A phenylalanine in a loop, approached by several antibody side chains at once, marks the site considered here. It belongs to an intracellular proteinase inhibitor BsuPI domain-containing protein from Tumebacillus, and the binder is an antibody Fv.

Target sequence: MLIVRTDKPVYHRDEIVRIQLSWTNDSEVPQEVTFASAQRFDVAVERVGQVVWQWSAGKFFAQVLSTLVIQPGDSRVFKVEWDQRGFDHQLVPLGSYAIRAWIKGTSDRGGTKIELL

Starting design: VH: QVQLVQSGAEVKKPGASVKVSCKASGYTFTDHALNWVRQAPRQGLEWMGMIFPKFGYARYAQKFKDRVTMTRDTSTSTVYMELSSLRSEDTAVYYCARFDVKLYGISMKYWGQGTLVTVSS VL: DIVMTQTPLSLSVTPGQPASISCRSSESVLNEDGYTLLYWYLHKPGQPPQLLIYLVSKRASGVPDRFSGSGSGTDFTLKISRVEAEDVGVYYCMQGLDSIATFGGGTKVEIK

This is the structural model for those sequences.
């Protein structure tokens, strides 16, 4: 189960949007996940179905296989910051945004919504 | 096999712009960043910037950020570097280069053949 | 952007003798994941640049074992244990921290 939270539901221009991903094994058995690279997760910010920013853009990940075992009840936490700028390095338009996150190589997904004023 | 094929040599006047292309083949184009590096006569290598093709996200060296634009066309697997307000000191060979995903970071293993751009009045 | 300083500017080496090239960065090139993003390239006349060393000390595929890289912090060294005629060219260090690269000024290696 992947839960996505932000530090605030509403932001003014130029504020940092702080995003937290909580990935929990809420089953009764160990979960084993094999990752194709060092990348564990990704986050996309969308407006009207269009991706305006993605956390992994411009990042490099070691291309090694790795396996993670998460015991029942255990969680992994990932923290991400967004400066409200799109792929062109400009502030995005004001309005409503969807934040989507996922764990690489799994079907685990989560999301939330924010407003930029 | 990875190939990067660049557009041909160009001659430009001061104040004009040049757009150099780099067509990629032999891999999934959107999975790998492409760099642009130049060398002027009797000068060292200069990194100009890179583009991540999936979203068209580019990073530029401070020296060039106000004059360079990097774009891509995913339908043709081609990256473009456009340099504006050309000066004689922009006369150089321009290379595109791709990193190897097995080599962490900006490790430019695959290079295009180079494109000579000459700026003269 | 991080400044990379190479010394010497040129070397004239008798074939079969060693060569050593120094590179200093203006600040640390260690990233948050613990990788030191330092690279060495050779640019031979009439060819594109060639990657020799990545991550301080790792040889790229096809690079002879006479090339070795070392260093830590802000000080790095490329060594050629025995220079051969095919090693002529200009050597560059490069850093790649935060998806921004900068090259050193280059070191020209020639045969006496």
């Amino acid at each position: 189960m992947l839960i996505v939270r932000t530090d605030k539901p509403v932001y003014h221009r130029d504020e940092i949007v702080r995003i937290q991903l909580s990935w929990t094994n809420d089953s009764e058995v160990p979960q084993e996940v094999t990752f194709a690279s060092a990348q564990r997760f990704d986050v996309a910010v969308e407006r009207v179905g269009q991706v305006v920013w993605q956390w992994s853009a411009g990042k490099f990940f070691a291309q090694v296989l790795s396996t993670l075992v998460i015991q029942p009840g255990d969680s992994r936490v990932f923290k991400v910051e967004w400066d409200q700028r799109g792929f062109d390095h400009q502030l995005v338009p004001l309005g409503s945004y969807a934040i989507r996150a996922w764990i690489k190589g799994t079907s685990d997904r989560g999301g939330t919504k924010i407003e930029l004023l | 096999q990875v190939q990067l094929v660049q557009s041909g040599a160009e001659v430009k006047k001061p104040g004009a712009s040049v757009k150099v292309s780099c067509k990629a083949s032999g891999y999934t184009f959107t999975d790998h960043a492409l760099n642009w590096v130049r060398q002027a006569p009797r000068q060292g290598l200069e990194w100009m910037g890179m583009i991540f093709p999936k979203f068209g996200y580019a990073r530029y060296a401070q020296k060039f950020k106000d004059r360079v634009t990097m774009t891509r066309d995913t339908s043709t697997s081609t990256v473009y570097m456009e340099l504006s307000s050309l000066r004689s000191e922009d006369t150089a060979v321009y290379y595109c280069a791709r990193f190897d995903v097995k080599l962490y970071g900006i490790s430019m293993k695959y290079w295009g053949q180079g494109t000579l751009v000459t700026v003269s009045s | 952007d991080i400044v990379m300083t190479q010394t010497p500017l040129s070397l004239s080496v008798t074939p079969g003798q060693p060569a050593s090239i120094s590179c200093r960065s203006s600040e640390s090139v260690l990233n948050e994941d613990g990788y030191t993003l330092l690279y060495w390239y050779l640019h031979k006349p009439g060819q594109p640049p060639q990657l020799l060393i990545y991550l301080v000390s790792k040889r790229a595929s096809g690079v002879p074992d006479r090339f070795s890289g070392s260093g830590s912090g802000t000080d790095f060294t490329l060594k050629i244990s025995r220079v051969e005629a095919e090693d002529v060219g200009v050597y560059y260090c490069m850093q790649g921290l935060d998806s921004i690269a900068t090259f050193g000024g280059g070191t020209k290696v020639e045969i006496k």

Binder residues are labelled HC (heavy chain) or LC (light chain) and numbered sequentially along each chain. Initially, the phenylalanine, target F60, lies against HC M50, F52, F99 and I106, while CDR-H2 extends to target Q54, F87 and H89. All structures, and all gains, losses and ties in binding, are computed rather than measured.

## HC V101T, HC S107A and LC K58N

This mutant is built from the starting design, where HC V101 in CDR-H3 rests on target Q63, while HC S107 and LC K58 make no persistent contact. It is predicted to be neither appreciably stronger nor weaker, and is set aside. The threonine only grazes target Q63 and the other two positions remain unengaged, suggesting that this contact contributes little.

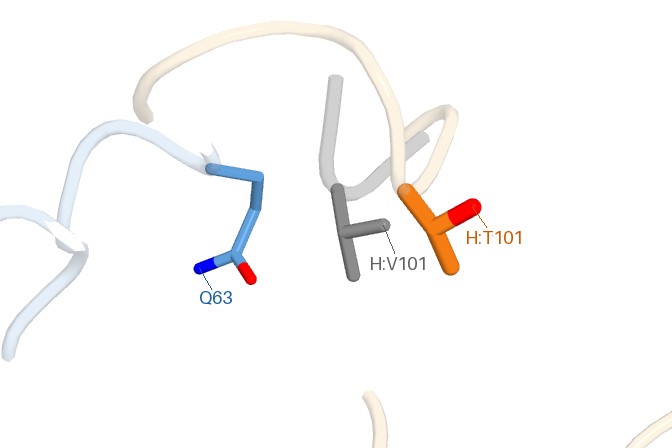
HC V101T beside target Q63, with the old side chain gray, the new one orange and the target blue. Each close-up shows one of several predicted models, with close polar atoms joined by dashes; a bond that most other predictions lack is treated as absent in the text.

## HC K54E

HC K54, in CDR-H2, has no lasting contact with the target. Once K54E is made, the modelled interaction is severely undermined. No reliable binding geometry emerges. Charge reversal may disturb the loop or its electrostatic surroundings, but the contacts do not explain the loss.

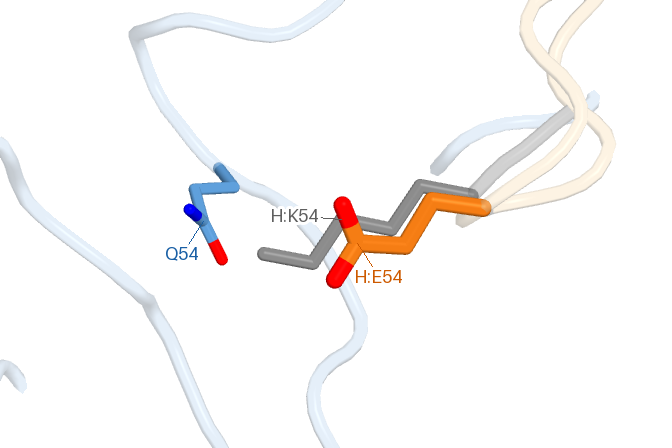
HC K54E near target Q54, superposed on the earlier design's pose.

## HC F55T

HC F55, in CDR-H2, lies against target Q54 on a strand and F87 in a loop. If we introduce F55T, we see far looser predicted binding. The mutant cannot be placed with confidence; a short, polar threonine probably cannot span both residues as the ring does.

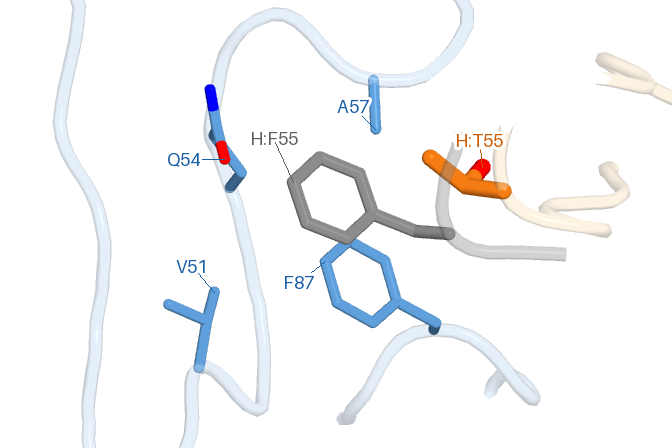
HC F55T with target V51, Q54, A57 and F87.

## HC G105Q

The G105Q mutant replaces a CDR-H3 glycine that just brushes target F60. Its computed binding is much weaker than that of the running best. Its contacts are uncertain, but glutamine may crowd the site or disfavor a backbone conformation available to glycine.

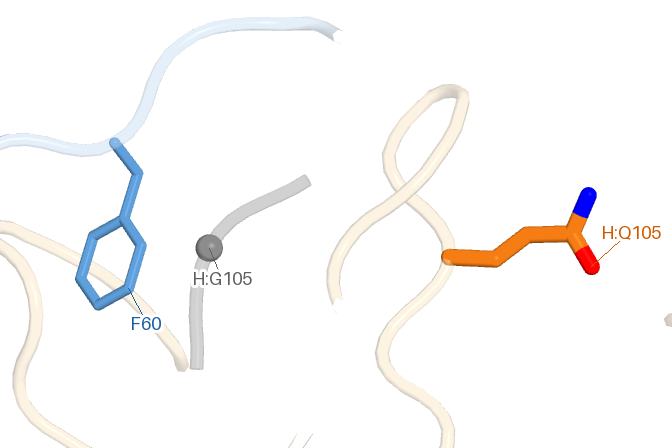
HC G105Q near target F60, superposed on the earlier design's pose.

## LC S99I

The S99I mutant is built from the running best, whose CDR-L3 serine hydrogen-bonds to the backbone of target G58. It is predicted to be by far the weaker binder. No dependable pose is found. Isoleucine is bulkier and lacks a hydroxyl, so it likely forfeits that bond.

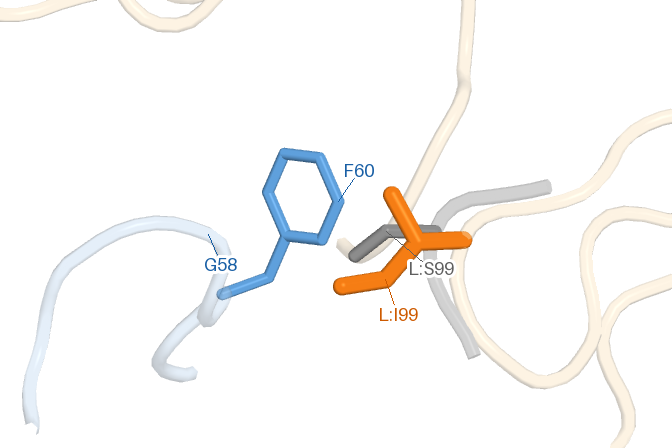
LC S99I with target G58 and F60.

## HC F55H, Y57N and V101L

HC F55 contacts target Q54 and F87, HC Y57 covers target A57, G58, F87 and H89, and HC V101 meets target Q63. Once all three mutations are made, the predicted interaction is greatly weakened. The pose is unresolved. Shrinking the CDR-H2 aromatic surface is a plausible cause, although the individual effects cannot be separated.

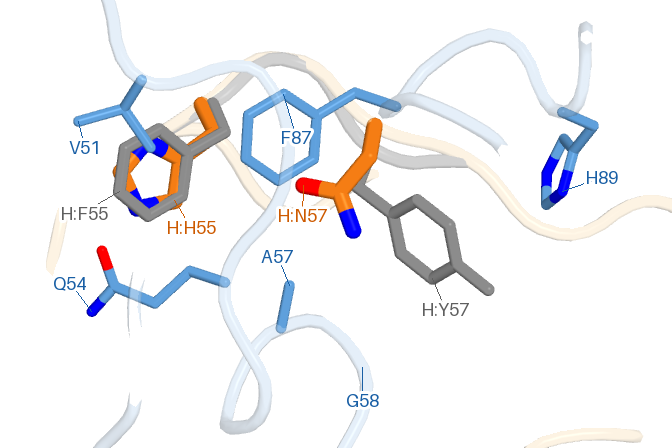
HC Y57N and F55H, superposed on the earlier pose, with target V51, Q54, A57, G58, F87 and H89.

## HC F55Q, V101H and Y104F

HC F55 and V101, with the contacts just described, now change alongside HC Y104, which leans on target F61 and A62. If we introduce these mutations, modelled binding is far looser. New contacts cannot be assigned; the missing ring at HC 55 may matter, as may either CDR-H3 change.

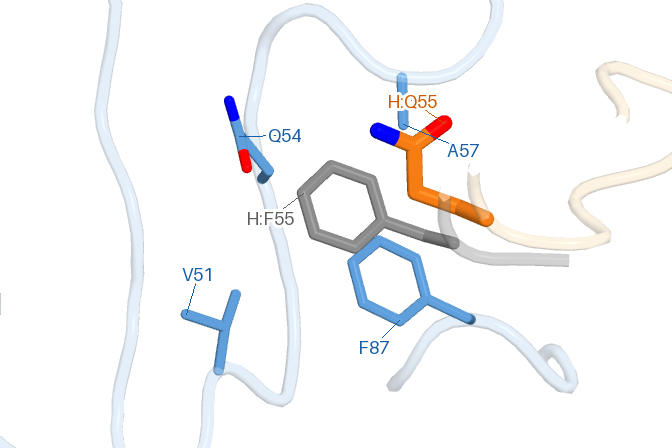
HC F55Q with target V51, Q54, A57 and F87.

## HC F55Q

It is F55Q alone that is assessed here, replacing the ring against target Q54 and F87, and its predicted binding falls far below that of the running best. Placement is again uncertain. This mutation thus suffices for a large loss, probably because a flexible amide substitutes poorly for a flat, nonpolar face.

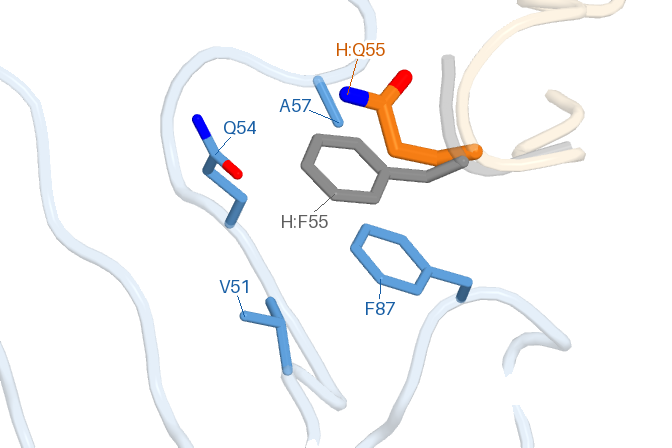
HC F55Q among target V51, Q54, A57 and F87.

## LC G96L

The G96L mutant is built at a CDR-L3 glycine that has no stable target contact. It is predicted to be the stronger binder and becomes the running best. The leucine reaches target F60, presumably burying more of that ring from the light-chain side. Subsequent mutants carry LC L96.

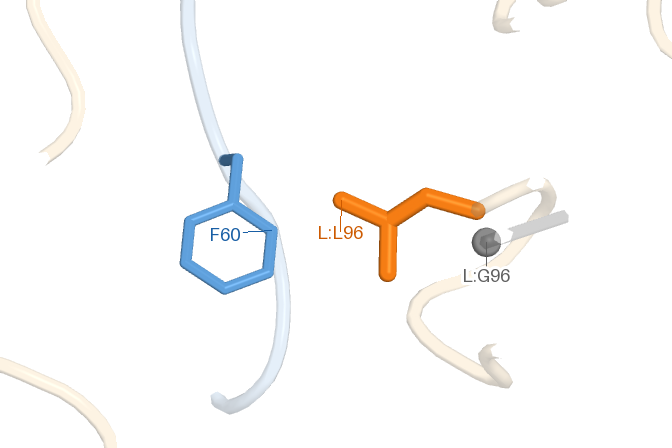
LC G96L beside target F60.

## HC V101T

In the new running best, HC V101 sits against target F60. Once V101T is made, the computed interaction is roughly preserved, and valine is retained. Threonine makes only glancing contact with target Q63, which suggests that other side chains provide the important packing around target F60.

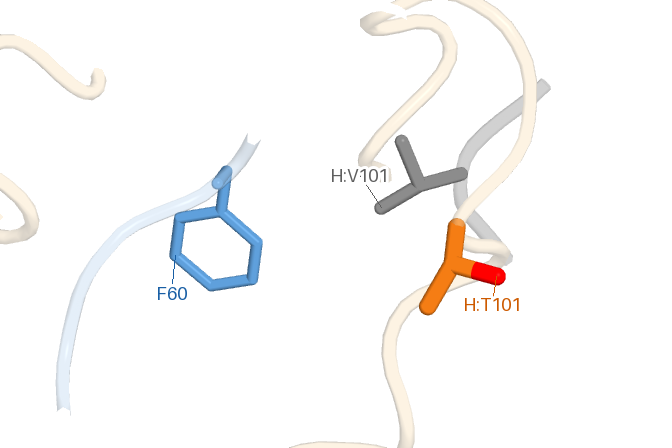
HC V101T near target F60.

## HC F52S

HC F52, in CDR-H2, presses against target G58 and F60. If we introduce F52S, much looser binding is expected. The complex has no well-defined arrangement. Serine probably leaves a gap where the ring covered both the glycine backbone and the target phenylalanine.

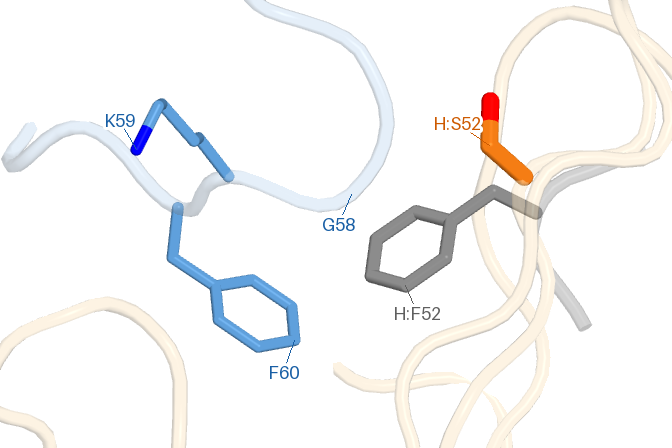
HC F52S with target G58, K59 and F60.

## HC K54E in the presence of LC L96

K54E is reassessed here, with the lysine still lacking a regular target partner, and predicted binding is much weaker than that of the running best. Glutamate finds no partner either. The repeated loss points to an indirect effect that the contacts do not reveal.

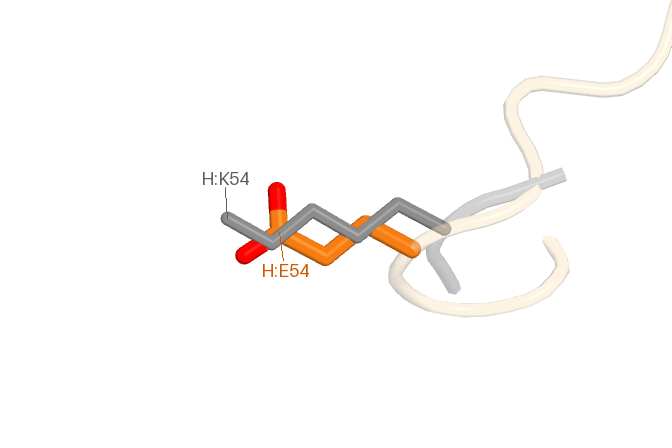
HC K54E, with no target residue near enough to draw.

## HC F52L, LC D33G and LC S99P

In the running best, HC F52 covers target G58 and F60, LC D33 in CDR-L1 skims target A38, and LC S99 hydrogen-bonds to target G58. The triple mutant is predicted to be a far weaker binder. Its pose is unreliable. Losing both a ring and a hydroxyl around target G58 could account for this, though no single mutation can be blamed.

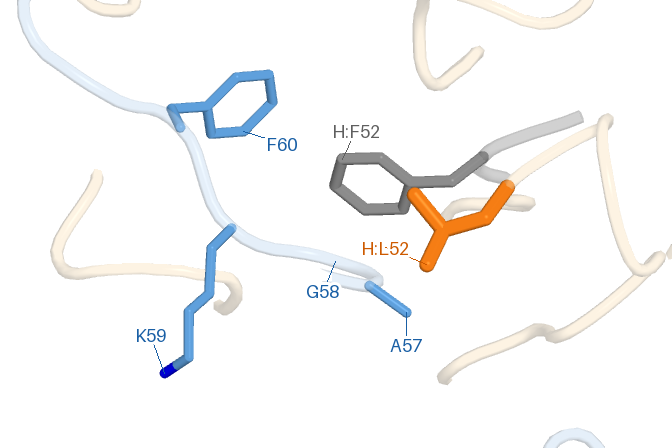
HC F52L, superposed on the earlier pose, with target A57, G58, K59 and F60.

## HC Y57R

HC Y57 bridges two target loop segments, A57 and G58 in one and F87 and H89 in the other. Once Y57R is made, the modelled interaction is sharply undermined. No convincing placement results; a flexible, charged arginine likely fits poorly where an aromatic ring lay.

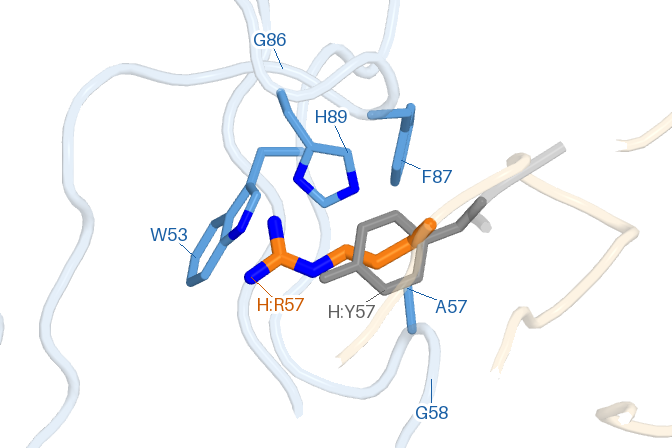
HC Y57R with target W53, A57, G58, G86, F87 and H89.

## HC F55L, A58V and L103I

Here HC F55 contacts target V51, Q54 and F87, the HC A58 backbone hydrogen-bonds to target H89, and HC L103 rests on target V64. If we introduce the three mutations, we see far looser computed binding. HC L55 keeps target Q54 and F87 but loses V51, HC V58 retains the hydrogen bond, and HC I103 merely brushes target Q63. Reduced nonpolar packing may be responsible, but the loss cannot be apportioned.

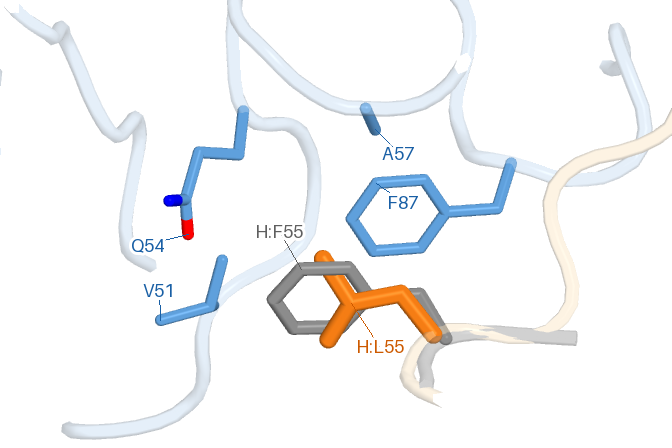
HC F55L with target V51, Q54, A57 and F87.

## HC F99V, I106F and K109Y

This mutant alters CDR-H3, where HC F99 now only grazes target F60 and neither HC I106 nor K109 holds a contact. Its predicted binding is stronger than that of the running best, and all three mutations are carried forward.

HC V99 settles against target F60, and HC F106 spans target F60, F61 and A62. HC Y109 stays unengaged, while HC Y104 loses its contact with target A62. Moving aromatic bulk from HC 99 to 106 may fit the target loop better, although the gain belongs to the combination.

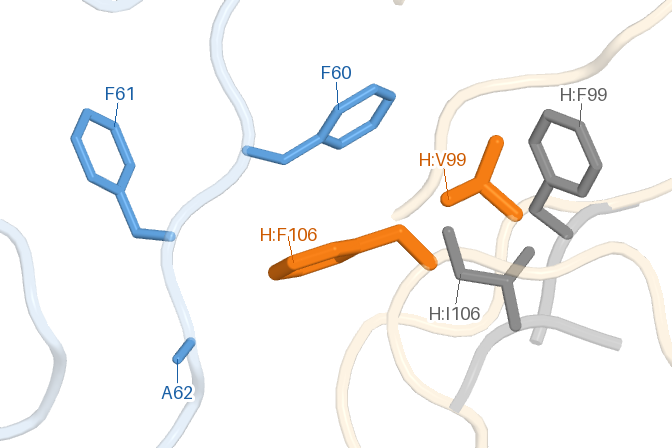
HC I106F and F99V with target F60, F61 and A62.

## HC F106G

The F106G mutant is built from this running best, removing the ring that covers target F60, F61 and A62. It is predicted to be the weaker binder and is not kept. Glycine makes no sustained contact. HC V101 now meets target F60, and LC D33 lies against target A62 and hydrogen-bonds to its backbone, but these gains apparently cannot replace the ring.

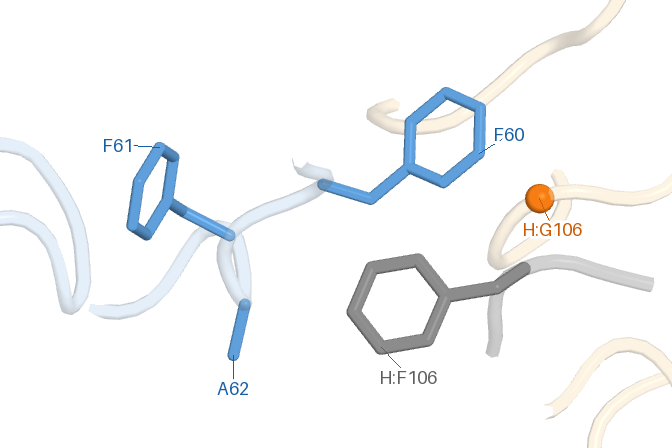
HC F106G with target F60, F61 and A62.

## The resulting design

The overall best carries LC G96L with HC F99V, I106F and K109Y. Its interface is confidently modelled, and it is predicted to bind far better than the starting design.

Final sequence: VH: QVQLVQSGAEVKKPGASVKVSCKASGYTFTDHALNWVRQAPRQGLEWMGMIFPKFGYARYAQKFKDRVTMTRDTSTSTVYMELSSLRSEDTAVYYCARVDVKLYGFSMYYWGQGTLVTVSS VL: DIVMTQTPLSLSVTPGQPASISCRSSESVLNEDGYTLLYWYLHKPGQPPQLLIYLVSKRASGVPDRFSGSGSGTDFTLKISRVEAEDVGVYYCMQLLDSIATFGGGTKVEIK

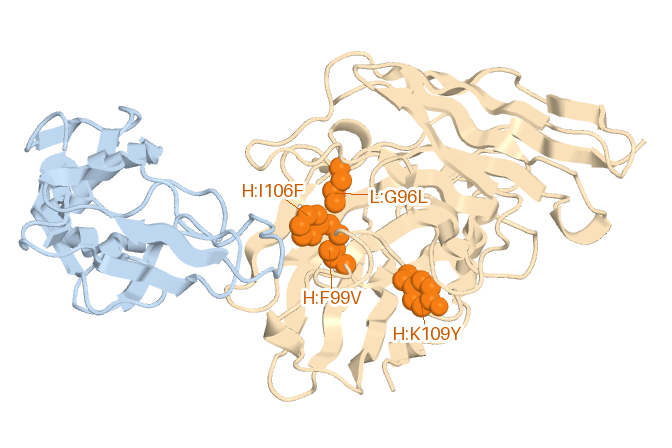
The final complex, with the target pale blue, the binder pale orange and the mutated side chains as orange spheres.

The predictions favor a nonpolar enclosure for target F60, formed here by HC A33, M50, F52, V99 and F106 with LC L96. Single mutations support aromatic rings at HC 52 and 106 and leucine at LC 96. Aromatic side chains are also favored at HC 55 and 57, facing target Q54, A57, G58, F87 and H89. Hydrogen bonds complete the site, from the small, polar LC S99 to the target G58 backbone and from the HC A58 backbone to target H89.

Threonine is tolerated at HC 101. The predictions disfavor trading these interface rings for small or polar side chains, and also isoleucine at LC 99, glutamine at HC 105 and glutamate at HC 54, even though the last two positions make little or no direct contact.